# Nanobody designs against a Sphingomonadaceae divalent ion tolerance protein

Target, a divalent ion tolerance protein from Sphingomonadaceae: MNDIALLFSTFPSRVEAERVAETVLTERLAACVNILAPCHSIYRWQGAIERGDEVPALFKTVPQLAGQLRDRIAALHPYDLPTIEAWPVSAAAAVSDWIAAETG

Starting nanobody (numbered sequentially along the chain): QVQLQESGGGLVQAGGSLRLSCVASGRYSDSSYMVWFRQAPGKERKFVAAIKDDDTGYAESVKGRFTISRDNAKNTVHLQMNSLKPEDTAVYYCHSVDASEGAAYWGKGTQVTVSS

Computed backbone of the complex, before any changes:
């Protein structure tokens, strides 16, 4: 088992999620992006509870690129203050090898 | 190799409009996004708008005020900026990524200053 990095962010639409995904894949900052079914978000913003539909996406990369990928997703993101969470996960060696071969 | 040249920046009063242009020269792929970024003083470059084929995307802060468009006959991308605000003040950069090289291309930038 070898570590990879997962990054998570939500987008206002599938089109925006696809744009960001295709960009970071082309730039070899991520090896894979899973764009998920829409979710209903409920959150606090500027003292109020807000709600809206969003499209979540999971980005997969090597740990050493996680910071660069986070910064790039933030720069590409349509939101002014996007939430982008990152965490290490274990993967089978063949999976981590594939991710390493497709990034950098 | 792609070269990008921005034009159309300047000084405008709040509420006014400007139209930016980005002319691409050299090898160009229509499978790549053409993207506008901006960099306000003391901040990082931030996404403004993008176009690929007929698909467009906008930053939340400019949606409804800015319109990106492409003129394929002139290899030119435009950013129509309406209802400008002082917080739109920035250097605006045209950007593209060449998928075959994985390389990022940036223009030199054009200054937009919006006075209150």
């Amino acid at each position: 088992m070898n570590d990879i990095a997962l990054l998570f962010s939500t987008f206002p639409s599938r089109v925006e999620a696809e744009r960001v995904a295709e960009t970071v894949l082309t730039e070899r900052l991520a090896a894979c992006v899973n764009i998920l079914a829409p979710c209903h978000s409920i959150y606090r913003w500027q003292g109020a509870i807000e709600r809206g539909d969003e499209v979540p996406a999971l980005f997969k990369t090597v740990p050493q690129l996680a910071g660069q990928l986070r910064d790039r997703i933030a720069a590409l993101h349509p939101y002014d203050l996007p939430t982008i969470e990152a965490w290490p996960v274990s993967a089978a060696a063949a999976v981590s090898d594939w991710i390493a071969a497709e990034t950098g | 190799q792609v070269q990008l040249q921005e034009s159309g920046g300047g000084l405008v009063q709040a509420g006014g409009s400007l139209r930016l242009s980005c002319v691409a020269s050299g090898r160009y792929s229509d499978s790549s996004y053409m993207v506008w970024f901006r960099q306000a003083p003391g901040k990082e470059r931030k996404f403004v708008a993008a176009i690929k084929d007929d698909d467009t995307g906008y930053a939340e802060s400019v949606k409804g005020r800015f319109t990106i468009s492409r003129d394929n006959a002139k290899n030119t991308v435009h950013l129509q900026m309406n209802s400008l605000k002082p917080e739109d003040t920035a250097v605006y950069y045209c950007h593209s990524v060449d998928a075959s090289e994985g390389a990022a291309y940036w223009g030199k930038g054009t200054q937009v200053t919006v006075s209150s």

All structures and effects described here are computed predictions that no measurement has verified.

Variant 1. G102->D is predicted to bind about as well as the starting nanobody, which remains the working design. In CDR3, glycine and aspartate alike only graze target T26, so the new charge finds no partner. Binder V97 picks up packing against target T23 and binder A99 against target E22, while binder H95 loses its hydrogen bond to target R72.

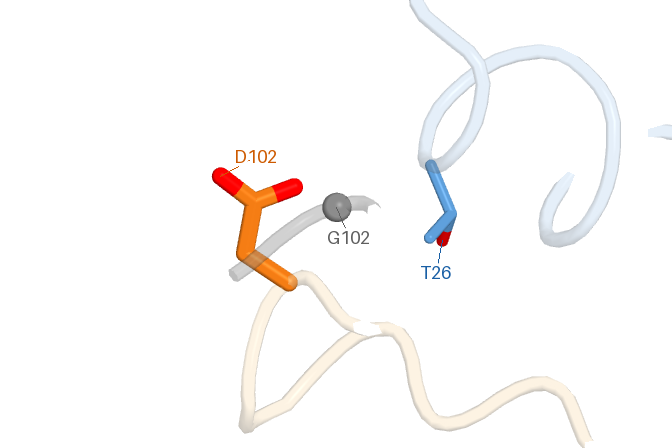
G102->D near target T26, with the old side chain in gray, the new one in orange and target residues in blue. Only one of the repeated predictions is pictured each time, with dashes for its possible hydrogen bonds; the text counts only contacts that most of the models share.

Variant 2. The G57->D + A99->R variant is predicted to bind less tightly than the working design and is dropped. Binder G57 in CDR2 lies at the edge of target E16, and A99 in CDR3 at the edge of target T26. The variant has no reliable pose. Aspartate could be repelled by E16, but its effect cannot be separated from the arginine's.

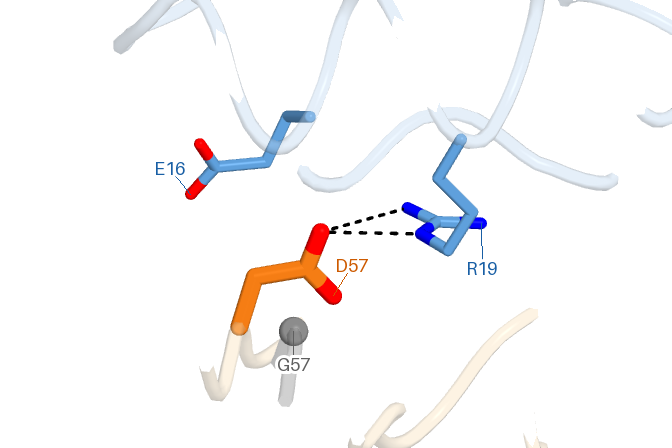
G57->D, shown with target E16 and R19.

Variant 3. For Y33->F, the prediction is improved binding, and it becomes the working design. This CDR1 tyrosine rests on target R19 and E22, whereas phenylalanine lies against V15, E18 and R19. Losing the hydroxyl may let the ring settle on the nonpolar parts of these helix side chains. Binder V97 also gains target T23, although binder K46 loses its hydrogen bonds to the backbone of target H77 and Y79, and binder H95 its bond to target R72.

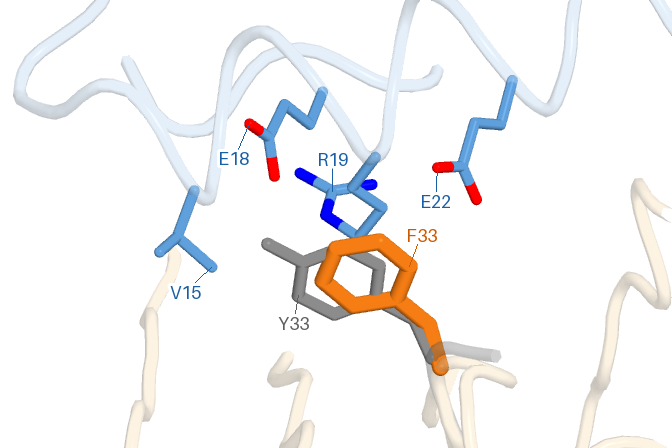
Y33->F, shown with target V15, E18, R19 and E22.

Variant 4. V97->R comes out far worse than the working design in the model and is discarded. The CDR3 valine packs against target T23 and T26, and with arginine no dependable pose emerges. A long, charged side chain may not fit where a compact one sits against the helix.

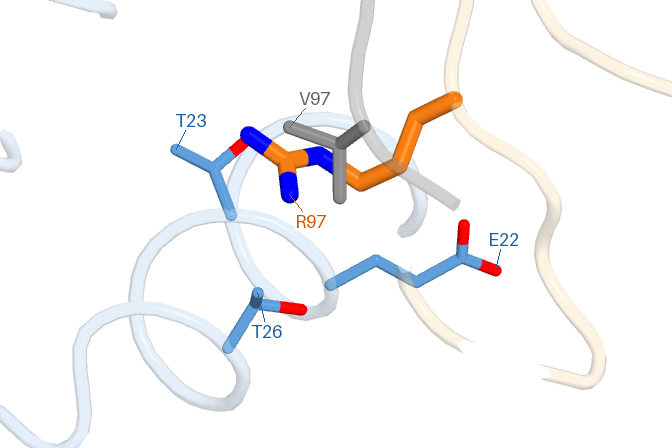
V97->R, shown with target E22, T23 and T26.

Variant 5. The F33->Q + V35->L variant is expected to bind about as tightly as the working design and is not kept. In CDR1, Q33 trades the ring's packing on target V15, E18 and R19 for a hydrogen bond to T23. L35 brushes target L76 where valine brushed R19. Binder K46 recovers its bonds to target H77 and Y79, while binder E60 loses both a backbone hydrogen bond and a like-charge approach to target D80. These exchanges may roughly cancel.

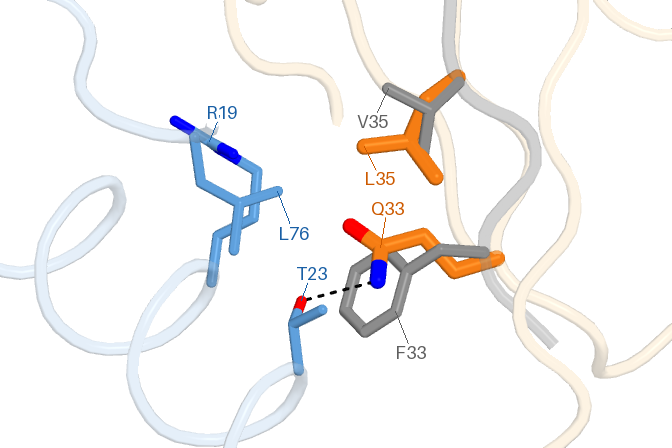
F33->Q + V35->L, shown with target R19, T23 and L76.

Variant 6. With A103->P, predicted binding is greatly weakened, and the working design stands. The CDR3 alanine only skims target T26, and proline makes no lasting contact. So small a loss does not explain the result, though proline's rigid backbone may distort the loop.

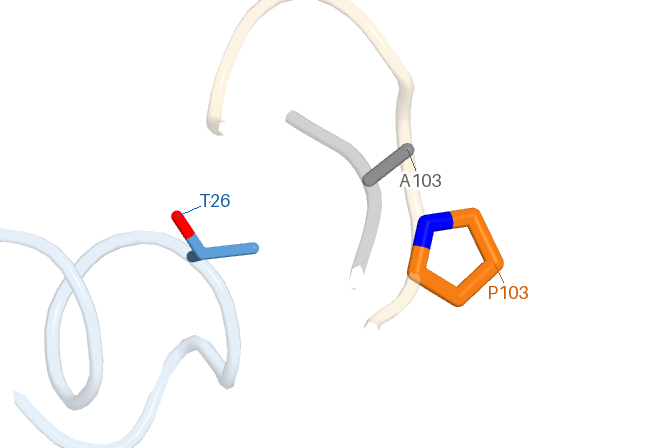
A103->P, shown with target T26.

Variant 7. G57->K is computed to be far worse than the working design and is rejected. Lysine might seem a match for target E16, which the glycine just reaches, but no trustworthy pose is found. Since a variant carrying the opposite charge here also loses ground, limited room or a need for glycine's flexibility is a likelier cause than charge.

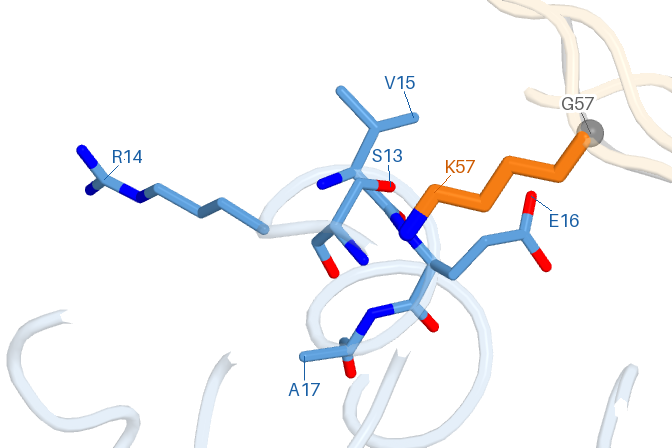
G57->K laid onto the working design's pose, near target V15 and E16.

Variant 8. The A50->H + G57->K variant is expected to bind far less tightly than the working design and is set aside. These small CDR2 residues lie at the fringes of target R19 and E16 respectively, and with both enlarged the pose is uncertain. G57->K already causes a large drop alone, so this says little about histidine beyond its failure to compensate.

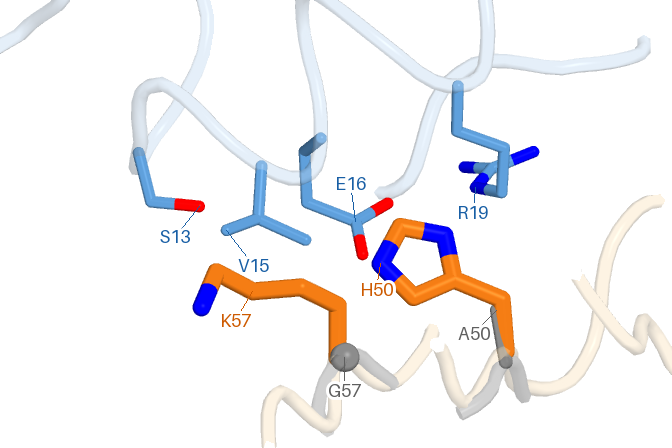
A50->H + G57->K laid onto the working design's pose, near target V15, E16 and R19.

Variant 9. For F33->L, the model calls binding much weaker, so phenylalanine stays. Leucine keeps target R19 but loses V15 and E18, even as binder K46 regains packing on target A75 and bonds to the H77 and Y79 backbone. Hydrophobicity alone appears insufficient here, since leucine offers neither the ring's broad face nor glutamine's hydrogen bond.

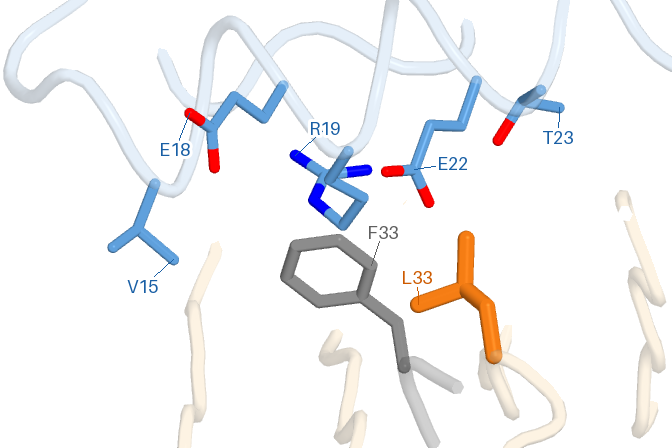
F33->L, shown with target V15, E18, R19, E22 and T23.

Variant 10. V97->T + A103->L is predicted to be far worse than the working design and is not carried forward. Threonine puts a hydroxyl into valine's packing site on target T23 and T26, while leucine adds bulk where alanine just meets T26. The model settles on no convincing pose, and either CDR3 replacement could be responsible.

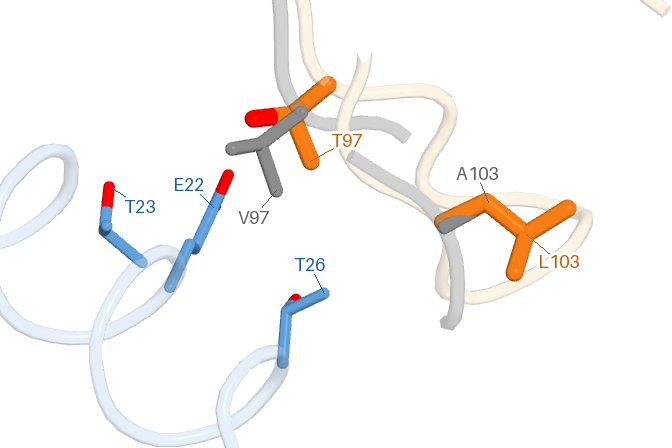
V97->T + A103->L laid onto the working design's pose, near target E22, T23 and T26.

Variant 11. The V35->E + A59->L variant is predicted to bind more tightly and becomes the working design. Where valine hardly reaches target R19, E35 packs against it and forms a salt bridge. In CDR2, L59 extends alanine's glancing contact with target P78 into packing on P78 and D80. Binder K46 again engages target A75, H77 and Y79, while binder F33 loses target E18. Both replacements look chemically suitable, but this comparison cannot divide the credit.

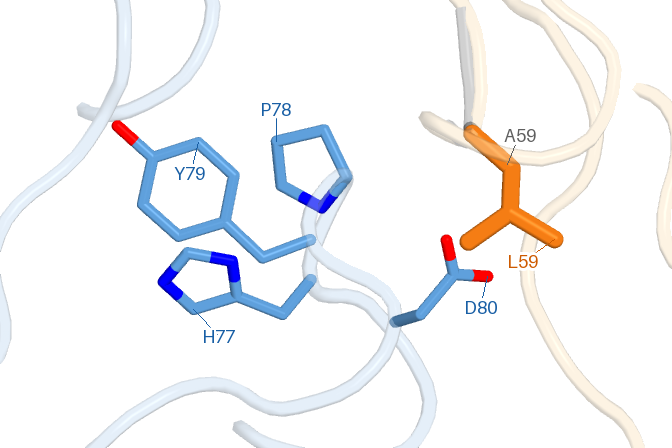
A59->L, shown with target H77, P78, Y79 and D80.

Variant 12. With L59->E + G102->Y, modelled binding is greatly weakened, and the pair is dropped. Glutamate puts a negative charge where leucine packs on target P78 and the acidic D80, and tyrosine adds a large ring near target T26. No reliable pose results. Repulsion from D80 is plausible, but crowding in CDR3 could also contribute.

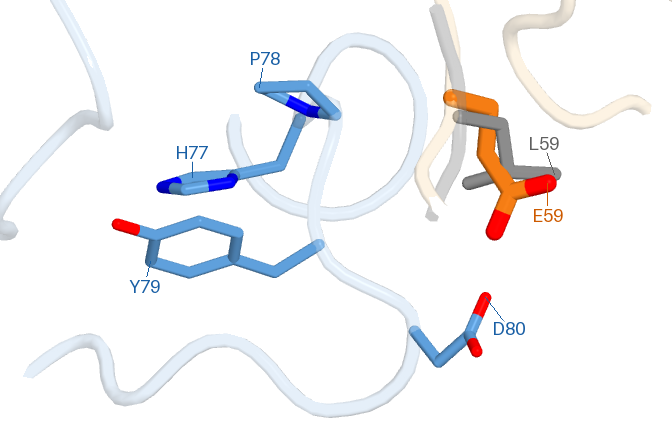
L59->E, shown with target H77, P78, Y79 and D80.

Variant 13. L59->A is computed to be worse than the working design, so leucine stays. Alanine gives up the packing on target P78 and D80, retaining only a faint touch on P78. Binder K46 also loses its packing on target A75 and its bonds to the A74 and H77 backbone. This isolated reversal shows that L59 contributes in the model, perhaps by steadying the framework against the target loop.

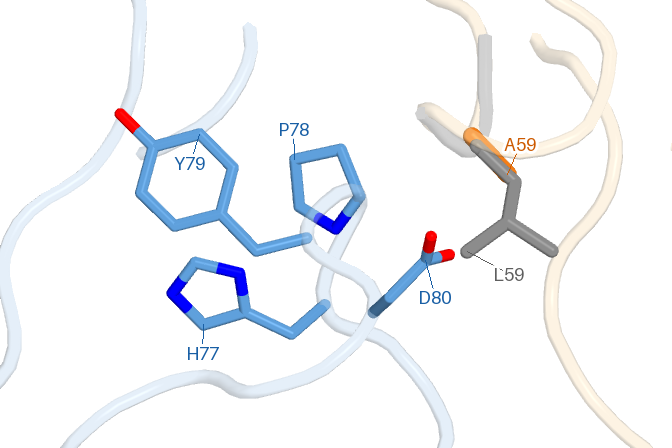
L59->A, shown with target H77, P78, Y79 and D80.

Variant 14. The E35->V + Y58->F variant is expected to bind about as tightly as the working design, which is retained. Valine gives up the salt bridge and packing with target R19, while CDR2 position 58 only grazes target E16 and P78 with either ring. The salt bridge therefore seems dispensable, unless F58 offsets its loss in a way the contacts do not show.

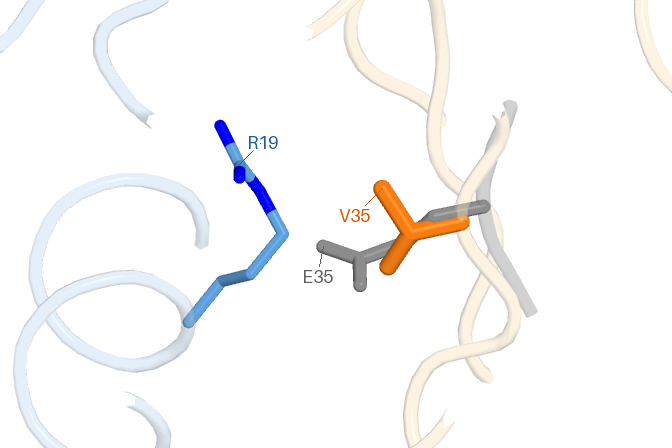
E35->V, shown with target R19.

Variant 15. For K52->R + A104->Q, the prediction is improved binding, and both enter the working design. Neither old residue holds a steady contact at this stage. R52 in CDR2 restores the salt bridge to target E22 that lysine makes in the starting nanobody, and Q104 in CDR3 packs against and hydrogen-bonds to target E27. Binder F33 loses target V15, and binder V97 loses target T26. Longer polar side chains appear to suit these helix glutamates, though neither replacement is tested alone.

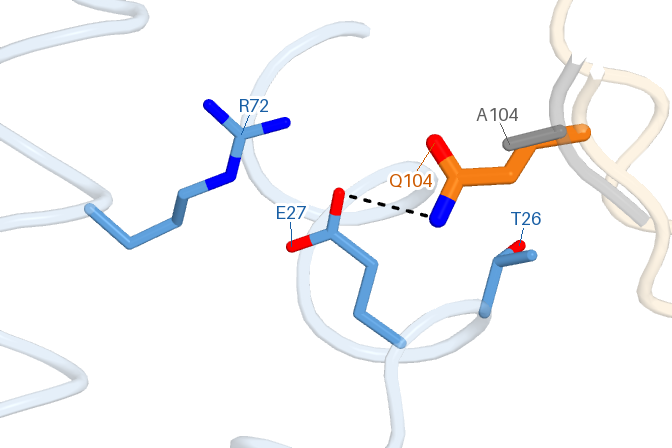
A104->Q, shown with target T26, E27 and R72.

Variant 16. L59->D + V97->I comes out far worse than the working design in the model and is discarded. The nanobody adopts a different pose, in which D59 has no stable contact in place of leucine's packing on target D80, and I97 lies on target R19 instead of T23. Acid beside D80 is again suspect, but the larger isoleucine could also drive the shift.

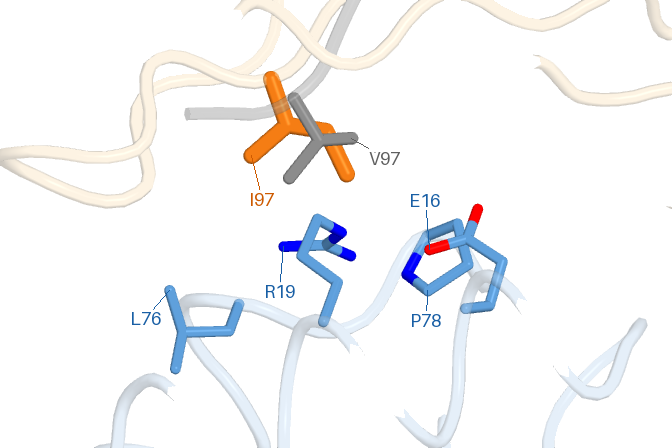
V97->I, with the old binder laid onto the new pose, near target E16, R19, L76 and P78.

Variant 17. Taken alone, V97->N is predicted to bind about as tightly as the working design, and valine stays. Asparagine exchanges packing on target T23 for a hydrogen bond to T26. Binder F33 regains target V15, R52 adds a salt bridge to target E18, and Q104 packs on target T26. Position 97 thus seems to tolerate a compact polar residue that finds a partner.

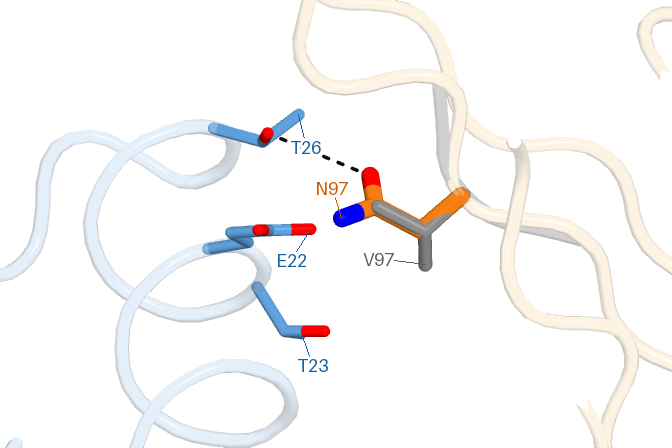
V97->N, shown with target E22, T23 and T26.

Variant 18. With D55->Q + L59->V, predicted binding is weakened, and the working design is unchanged. CDR2 position 55 packs on target V15 either way, while the shorter V59 contacts target P78 instead of D80. Binder F33 gains target V15 and R52 bridges to target E18, but K46 loses its hold on target A74, A75 and H77. The same K46 losses follow L59->A, which points to the shortened side chain without clearing Q55.

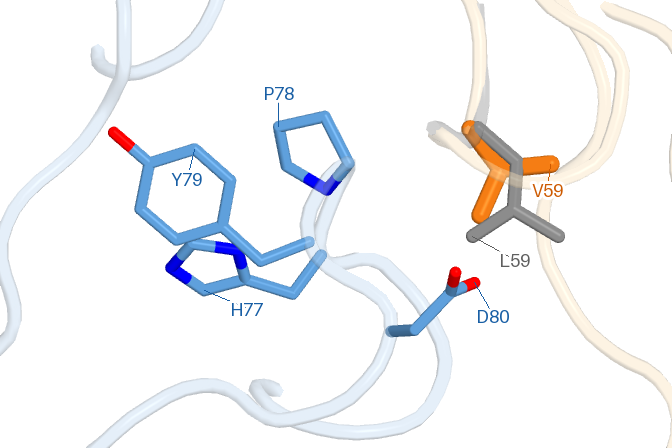
L59->V, shown with target H77, P78, Y79 and D80.

The best design overall is variant 15, which carries Y33->F + V35->E + K52->R + A59->L + A104->Q. It has a confidently modelled interface and is predicted to bind far better than the starting nanobody.

Final sequence: QVQLQESGGGLVQAGGSLRLSCVASGRYSDSSFMEWFRQAPGKERKFVAAIRDDDTGYLESVKGRFTISRDNAKNTVHLQMNSLKPEDTAVYYCHSVDASEGAQYWGKGTQVTVSS

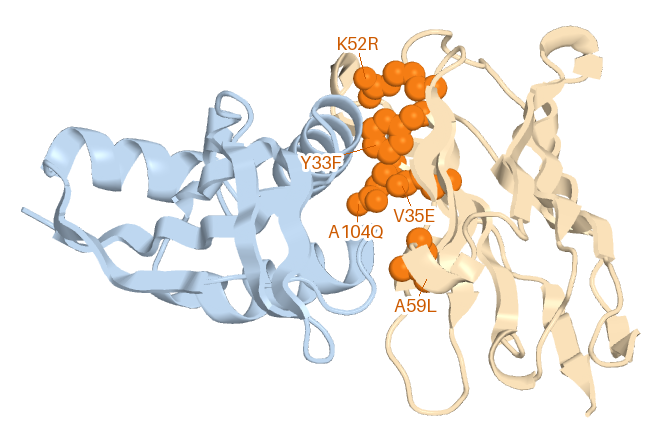
The final complex, with the target in pale blue, the binder in pale orange and side chains that differ from the start as orange spheres.

The predictions favor a binder that grips both the target helix from V15 to E27 and the stretch from A74 to D80. Framework residues, none of them varied, carry much of the latter contact. Binder F37 packs on target L76, and F47 on target R19, L76 and P78. Binder K46, F47 and E60 hydrogen-bond to the target backbone, and S61 bonds to target D80. Beside them, position 59 does best with leucine, a nonpolar side chain long enough to lie against D80.

Along the helix, the model favors phenylalanine at binder position 33 against target R19, and a compact valine or asparagine at 97 by target T23 and T26. Arginine at 52 and glutamine at 104 are favored as a pair, facing target E22 and E27. Binder E35 complements target R19 but appears optional.

The predictions argue against leucine at binder position 33, arginine at 97, proline at 103, alanine at 59 and lysine in place of G57. Acidic residues or valine at 59, and aspartate at 57, also look unfavorable, though that evidence comes only from paired replacements.